Student: The target is a secreted protein with this sequence: MTARPLLLIDVDGPLNPYAAPPHRRPDGYQTHRTRPSGWDQPWQKPLRVWLNPAHGPALLALPFDLVWCTTWACEANEWIGPHIGLPELPVIEWPEDARQQRPGGVFWKTEHVVKWAAGRPFAWIDDDFTDADREFVSASHDGPALLHFVSPRLGLLPADFDTLAVWAATNKEM

The starting binder is a nanobody: QVQLVESGGGLVQAGGSLRLSCAASGSLASAKIMGWYRQAPGKQRELVAAIFSKFPPDYADSVKGRFTLSRDNAKNTVYLQMNSLKPEDTAVYYCNVKRSRQYWGQGTQVTVSS

This is the structural model for those sequences.
């Protein structure tokens, strides 16, 4: 039995549609107020996130091993996952000194994603990568990869889950 | 290590404007939090404006509507545009960036004369 492909999950964009109109919470979303490290002083307004509780079960139903791929880092397990029904997930830890903008417009996460995946098949949902990142991954990753853009205005939609499910089935049978 | 260098402070008359800059040696796009604090003589350091990740900036009530925090990721620079300055805005202004560790600039003096 081969290992399942990874699904690398960004929070802001796919799960939290931070670019949606601020006075019109999207249908199906709930408001949560958070105080992550560095944003936790009593005089600070809590950080508002919009999260859809249907997303956790939908993600768990996909044939992937789920991983946090987010600047929230381990705090995604504290502030995000519980509100959408996700268990504690593995977290990609970002090097402190390695977050320089890559030449050619490659997103700063992409090199570290390829290293972390280490040839394992993966899909990645995020709102920050472009064709430059797809080219980088194609050149540097030995296994299959799907870089799946999710609009930060909309967040994950039913069609996105369909795309992920089809990709997983195709790569599982290979 | 991230190094932060502030510039743009100085003496200005009440009602005037200044733009503070903070140049970072590392990518600001990867920072968890970035922003500006200030400290007036005899007072505690206080938040002026900050951004968490990709979220819109948050501002202290005393500066809301007058100050604008922005960033230019291509230049690894964060800006604080300060309009309608008041004598109460006189302070040393510090740039702050947080990843897993916190980084502070050296501070730049802003003095608003009546």
């Amino acid at each position: 039995m081969t290992a399942r492909p990874l699904l690398l999950i960004d929070v802001d964009g796919p799960l939290n549609p931070y670019a949606a109109p601020p006075h019109r919470r999207p249908d199906g979303y709930q408001t949560h107020r958070t105080r992550p490290s560095g944003w936790d002083q009593p005089w600070q307004k809590p950080l508002r996130v919009w999260l859809n509780p249907a997303h956790g079960p939908a993600l768990l139903a996909l044939p992937f091993d789920l991983v946090w791929c987010t600047t929230w880092a381990c705090e995604a397990n504290e502030w995000i996952g519980p509100h959408i029904g996700l268990p504690e997930l593995p977290v990609i830890e970002w090097p402190e000194d390695a977050r320089q903008q890559r030449p050619g417009g490659v997103f700063w996460k992409t090199e570290h994603v390829v290293k972390w995946a280490a040839g394992r098949p993966f899909a990645w949902i995020d709102d920050d990568f472009t064709d430059a990142d797809r080219e980088f991954v194609s050149a540097s990753h030995d296994g299959p990869a799907l870089l799946h853009f999710v609009s930060p205005r909309l967040g994950l939609l039913p069609a996105d889950f369909d795309t992920l499910a089809v990709w997983a089935a195709t790569n599982k049978e290979m | 290590q991230v190094q932060l260098v502030e510039s743009g402070g100085g003496l200005v008359q009440a009602g005037g404007s200044l733009r503070l800059s903070c140049a970072a040696s590392g990518s600001l796009a990867s920072a968890k939090i970035m922003g500006w604090y200030r400290q007036a003589p005899g007072k505690q350091r206080e938040l002026v404006a900050a951004i968490f990740s990709k979220f819109p900036p948050d501002y202290a009530d005393s500066v809301k509507g007058r100050f604008t925090l922005s960033r230019d990721n291509a230049k690894n620079t964060v800006y604080l545009q300060m309009n309608s300055l008041k004598p109460e805005d006189t302070a040393v202004y510090y740039c702050n960036v947080k990843r897993s560790r916190q980084y502070w600039g050296q501070g730049t003096q802003v003095t608003v004369s009546s």

Where do they meet?

Tutor: The site is mostly loops. The target offers an acidic cluster (Asp10, Asp12, Asp126, Asp127, Asp128), a hydrophobic patch (Pro36, Trp39, Leu47, Trp72), and a stretch from Glu96 to Trp108. Numbering is sequential along each chain, with no antibody scheme. Nothing here is measured: a model predicts every structure and every effect on binding.

Student: Call the best design so far the parent. What do M34V and R99Y do to the starting binder?

Tutor: They are predicted to improve binding, and this design becomes the parent. Binder Arg99 touched target Glu96 and hydrogen-bonded to its backbone. Tyr99 makes no steady contact, nor does binder position 34 before or after, so the contacts leave the gain unexplained.

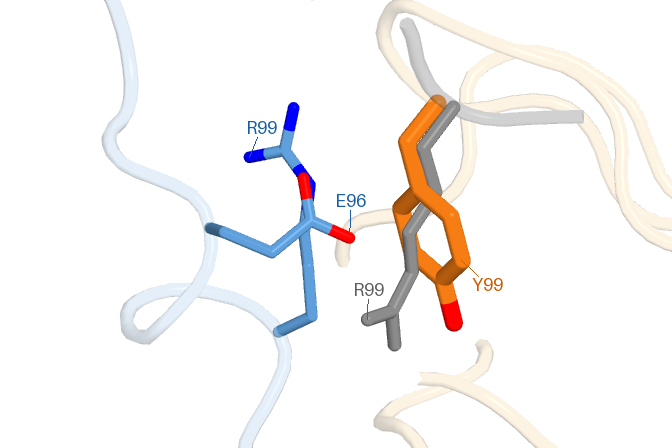
R99Y near target Glu96 and Arg99, with the old side chain gray, the new one orange and target residues blue. Only one of the repeated predictions is pictured each time, with dashes for its possible hydrogen bonds; the discussion ignores those that don't recur across predictions.

Student: What about A29P, I33P and F55Y?

Tutor: Together they are predicted to be severely damaging, leaving no reliable pose. Binder Ala29 made a backbone hydrogen bond to target Trp108, Ile33 rested on target Gly38 and Trp39, and Phe55 on target Asp12, Leu47 and Val49. Proline lacks a backbone NH and may distort CDR1, but no replacement can be singled out.

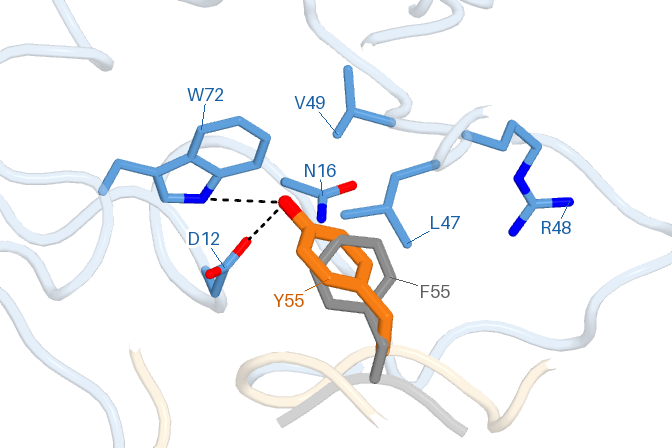
F55Y beside target Asp12, Leu47 and Val49.

Student: And F52T alone?

Tutor: It is predicted to impair binding greatly, and the model cannot place the binder with confidence. In CDR2, Phe52 lay against all four residues of the target's hydrophobic patch. Small, polar threonine probably cannot cover that surface.

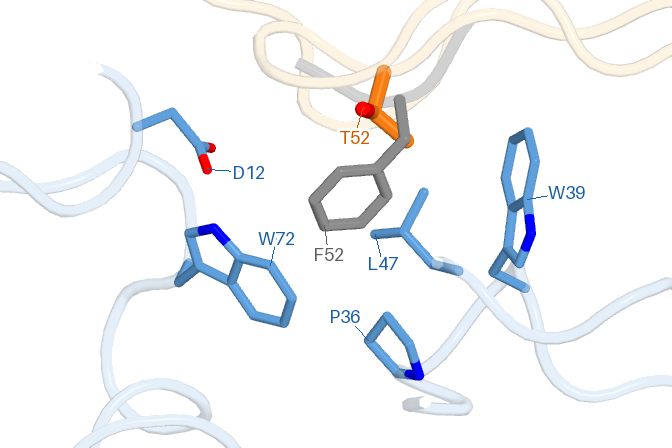
F52T, overlaid on the parent's pose, among target Pro36, Trp39, Leu47 and Trp72.

Student: How do S27K, I33A and S53P fare?

Tutor: They are predicted to be highly damaging, with no dependable pose. Binder Ser27 shared a backbone hydrogen bond with target Arg99, and Ser53 hydrogen-bonded to target Asp12 and Thr71. Proline removes that hydroxyl while alanine shortens Ile33's hydrophobic reach; any of the three changes could matter.

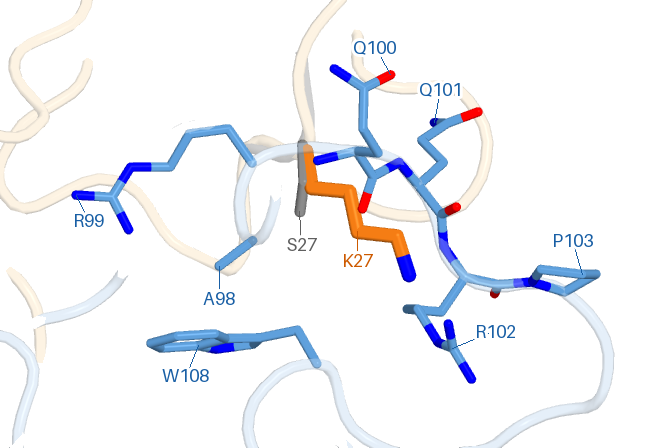
S27K, overlaid on the parent's pose, near target Arg99, Gln100 and Trp108.

Student: What does S30A do?

Tutor: It is predicted to be tolerated, without gain, so the parent stays. Alanine touches target Trp108 as serine did, suggesting that this CDR1 contact needs no hydroxyl.

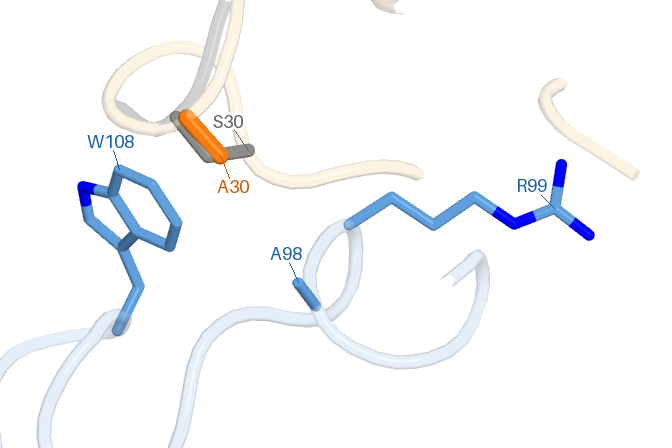
S30A beside target Arg99 and Trp108.

Student: And S53E with K98L?

Tutor: The pair is predicted to impair binding sharply. Binder Glu53 keeps the bond to target Thr71 and gains a salt bridge to target Arg99, but loses Asp12. Binder Leu98 cannot make lysine's hydrogen bond to target Ser37. The pose shifts, breaking CDR1's contacts with target Trp108 and Glu75, which may outweigh the new bridge.

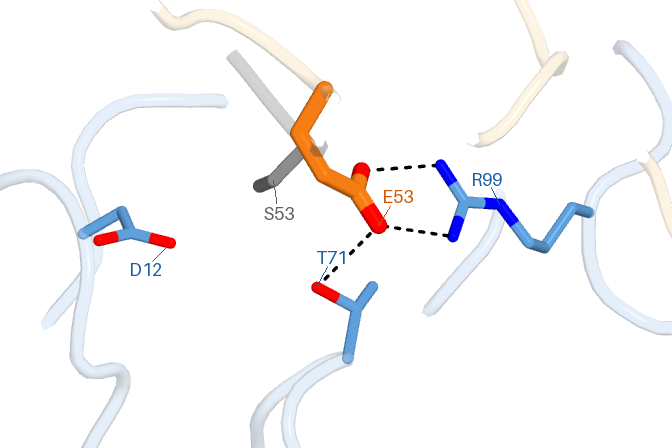
S53E near target Asp12, Thr71 and Arg99.

Student: What happens with S30T, K54R and K98Q?

Tutor: This design is predicted to be very damaging, and no convincing pose emerges. Binder Lys54 formed salt bridges with target Asp10, Asp126, Asp127 and Asp128. Arginine keeps the charge, but its broader tip may fit poorly. The binder's contacts with target Trp108 and Ser37 are also at stake, so the cause is uncertain.

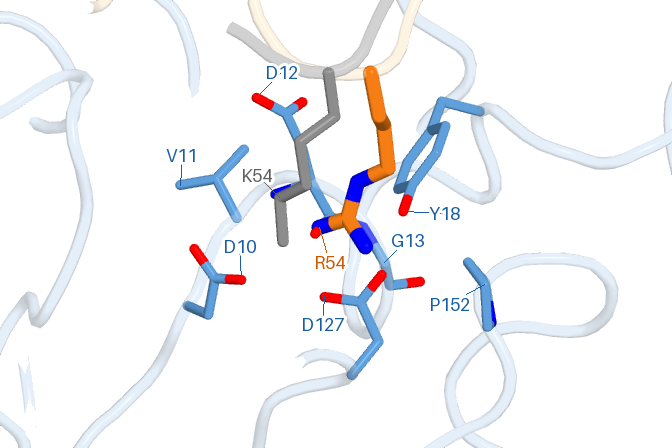
K54R, overlaid on the parent's pose, near target Asp10, Asp12 and Asp127.

Student: What about G26L?

Tutor: It is predicted to be advantageous, giving a new parent. In CDR1, glycine only grazed target Arg99, whereas leucine lies against both Arg99 and Glu96, plausibly along their aliphatic stems. Binder Ser30 and Asn73 gain backbone hydrogen bonds to target Arg99 and Gln101 respectively, though the bonds to target Thr71 and Ser37 from binder Ser53 and Lys98 go.

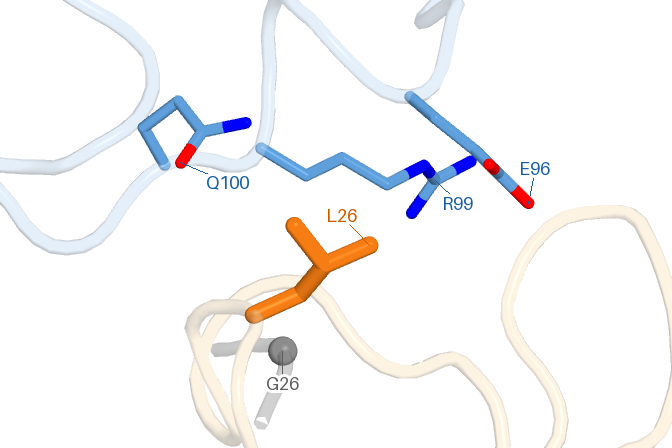
G26L beside target Glu96, Arg99 and Gln100.

Student: And the reversal Y99R?

Tutor: That is predicted to impair binding. In this parent, binder Tyr99 rests on target Arg99. Arginine instead hydrogen-bonds to the backbone of target Pro95 and Glu96, while binder Leu26 loses its packing. Tyrosine seems the better neighbour for that part of the target.

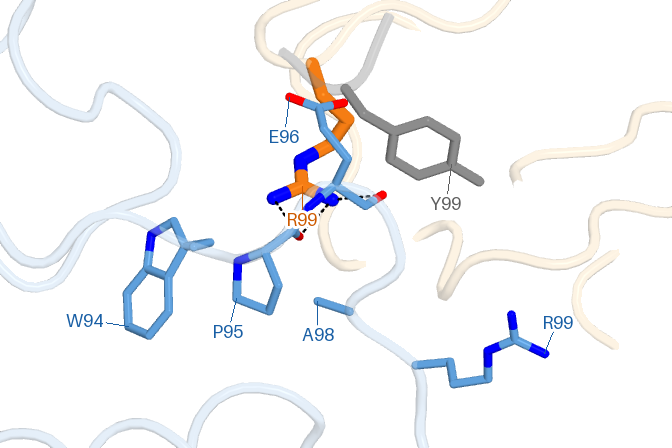
Y99R near target Pro95, Glu96 and Arg99.

Student: How does S27R fare?

Tutor: It is predicted to be damaging. The arginine reaches target Arg99, Gln100, Gln101 and Trp108, but the binder's backbone hydrogen bonds from positions 27 and 73 disappear. The wider contact apparently fails to repay them.

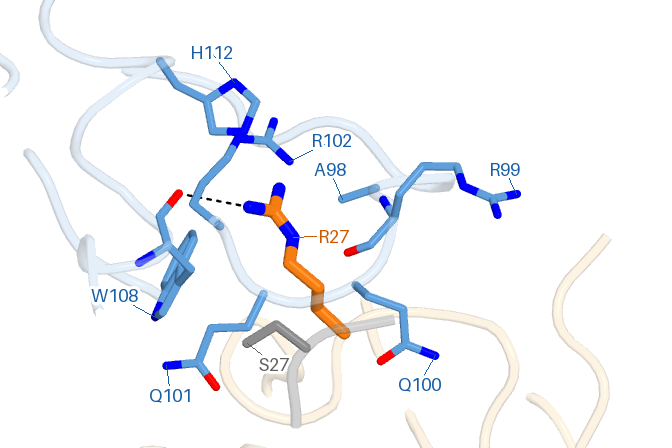
S27R among target Arg99, Gln100, Gln101 and Trp108.

Student: What do F52H, K54Q and Y99V do?

Tutor: They are predicted to impair binding severely, and the pose becomes uncertain. Histidine brings polarity to the target's hydrophobic patch, glutamine offers its aspartates no charge, and valine removes the ring beside target Arg99. All may contribute.

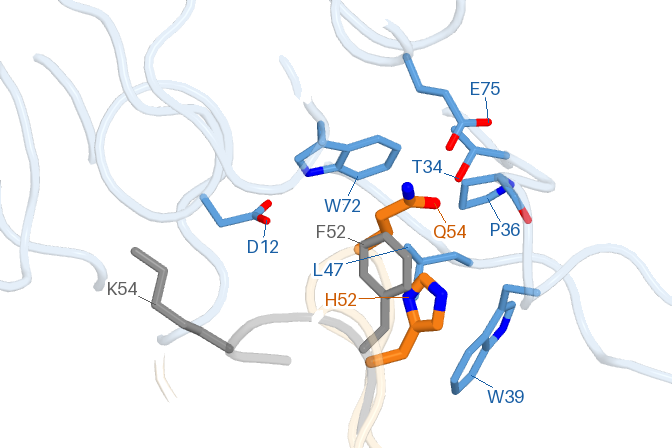
K54Q and F52H, overlaid on the parent's pose, near target Asp12, Trp39 and Trp72.

Student: And Y103R?

Tutor: The replacement is predicted to be neutral and is not kept. The binder trades a hydrogen bond to target Glu96 for a salt bridge, while its Lys32 loses a bond to the backbone of target Ser37. These may roughly cancel.

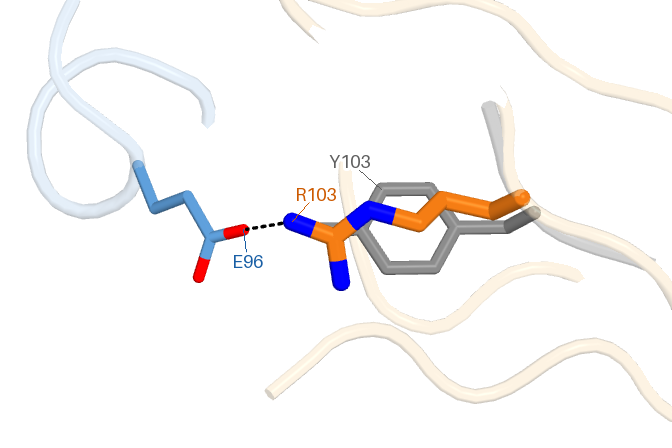
Y103R beside target Glu96.

Student: What about I33S, F52L and Y103K?

Tutor: The combination is predicted to be greatly damaging, with no trustworthy pose. Binder Ile33 and Phe52 both touched target Trp39, so shrinking both may strip its cover. Lysine's effect near target Glu96 cannot be separated out.

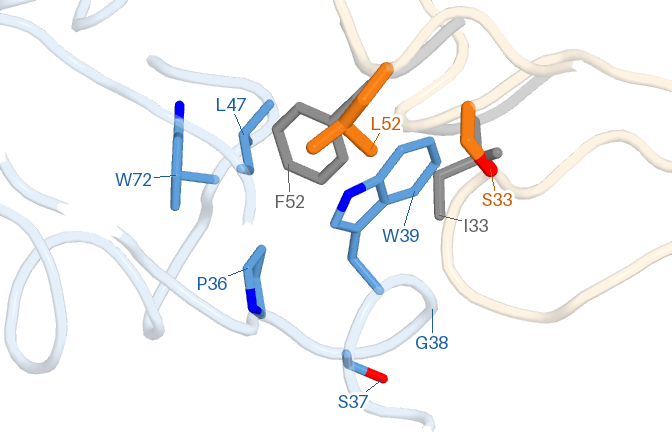
F52L and I33S near target Gly38, Trp39 and Trp72.

Student: And S53D, F55L and R101G?

Tutor: They are predicted to improve binding, and all pass into the new parent. Binder Leu55 keeps target Asp12 and Leu47 and exchanges Val49 for Tyr18. Binder Asp53 hydrogen-bonds to target Thr71, despite like charges nearby on Asp10 and Asp12. Binder position 101 has no steady contact either way. Binder Lys98 regains its bond to target Ser37, while Tyr103 loses target Glu96. No single replacement can take the credit.

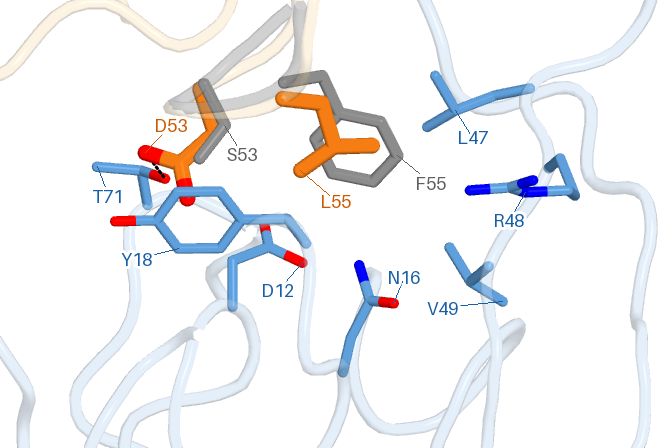
F55L and S53D near target Asp12, Tyr18, Leu47 and Thr71.

Student: What happens with I33G and S100T?

Tutor: They are predicted to impair binding greatly. Binder Gly33 loses target Gly38 and Trp39. Thr100 touches target Glu96, where serine merely brushed target Arg99, but binder Leu26 and Ser27 lose their hold on that stretch. A loosened CDR1 is a plausible cause.

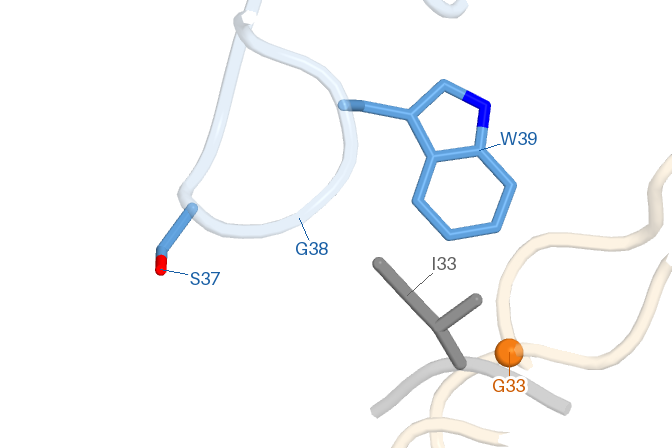
I33G beside target Ser37, Gly38 and Trp39.

Student: How about F52I with K54Q?

Tutor: This pair is predicted to be severely damaging and yields no credible pose. Isoleucine is hydrophobic but lacks the flat ring that covered the target's patch, and glutamine cannot form salt bridges with its acidic cluster. Either loss might suffice.

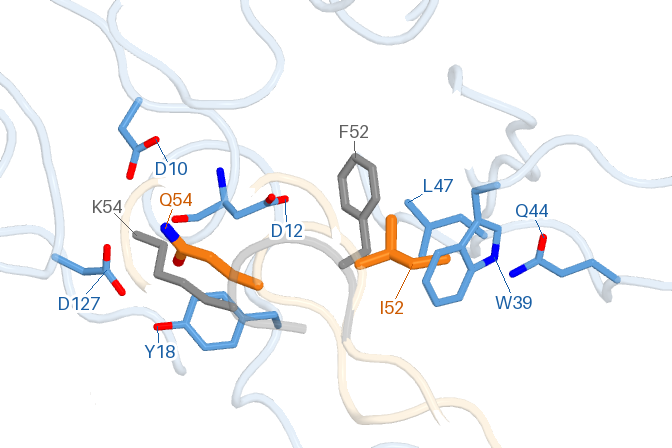
K54Q and F52I, overlaid on the parent's pose, near target Asp10, Trp39 and Asp127.

Student: And P56A?

Tutor: It is predicted to be tolerated, with no advantage, and the parent stands. Binder Pro56 only skimmed target Tyr18 and alanine makes no steady contact, so there was probably little to lose.

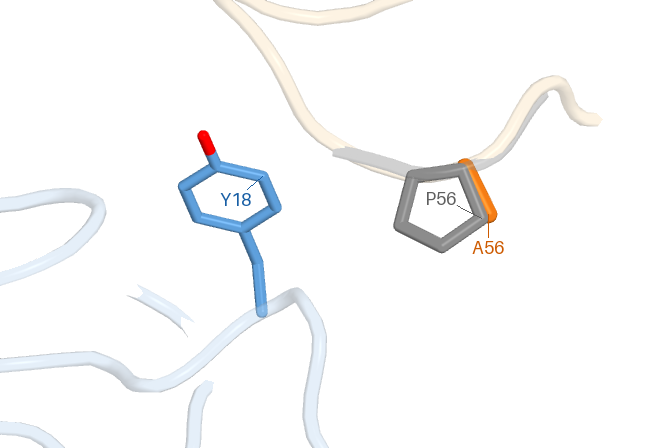
P56A near target Tyr18.

Student: Which design is best overall?

Tutor: The one carrying G26L, M34V, S53D, F55L, R99Y and R101G. It is predicted to bind far better than the start, with a confidently modelled interface: QVQLVESGGGLVQAGGSLRLSCAASLSLASAKIVGWYRQAPGKQRELVAAIFDKLPPDYADSVKGRFTLSRDNAKNTVYLQMNSLKPEDTAVYYCNVKYSGQYWGQGTQVTVSS

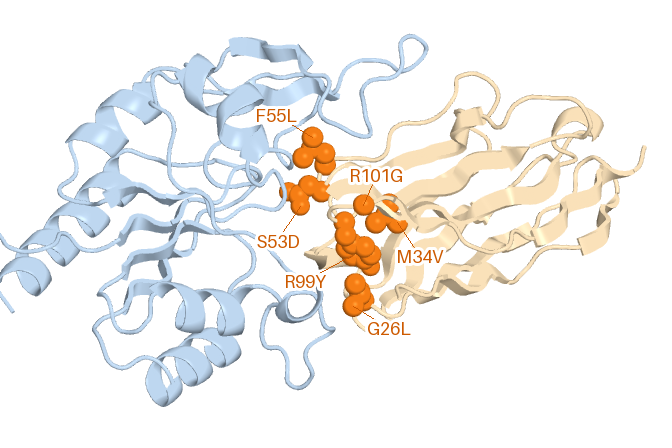
The final complex, with the target pale blue, the binder pale orange and side chains that differ from the start as orange spheres.

Student: So what does this target want from a binder?

Tutor: The predictions favor an aromatic Phe52 on the target's hydrophobic patch, Lys54 in its acidic cluster, and a hydrophobic Ile33 against its Gly38 and Trp39. Every design altering one of these fares far worse, although only position 52 is changed alone.

Along target Glu96 and Arg99, they favor the binder's Leu26 and Tyr99 for packing, and a small Ser27 that keeps its backbone hydrogen bond. Binder Asp53 and Leu55 are supported as part of a group, and Lys98 is worth keeping for its bond to target Ser37. Binder positions 30, 56 and 103 allow some change.

They argue against arginine at binder positions 27 and 99, against shrinking the hydrophobic anchors and, less certainly, against new prolines in the contact loops. An added salt bridge is no guarantee of better predicted binding.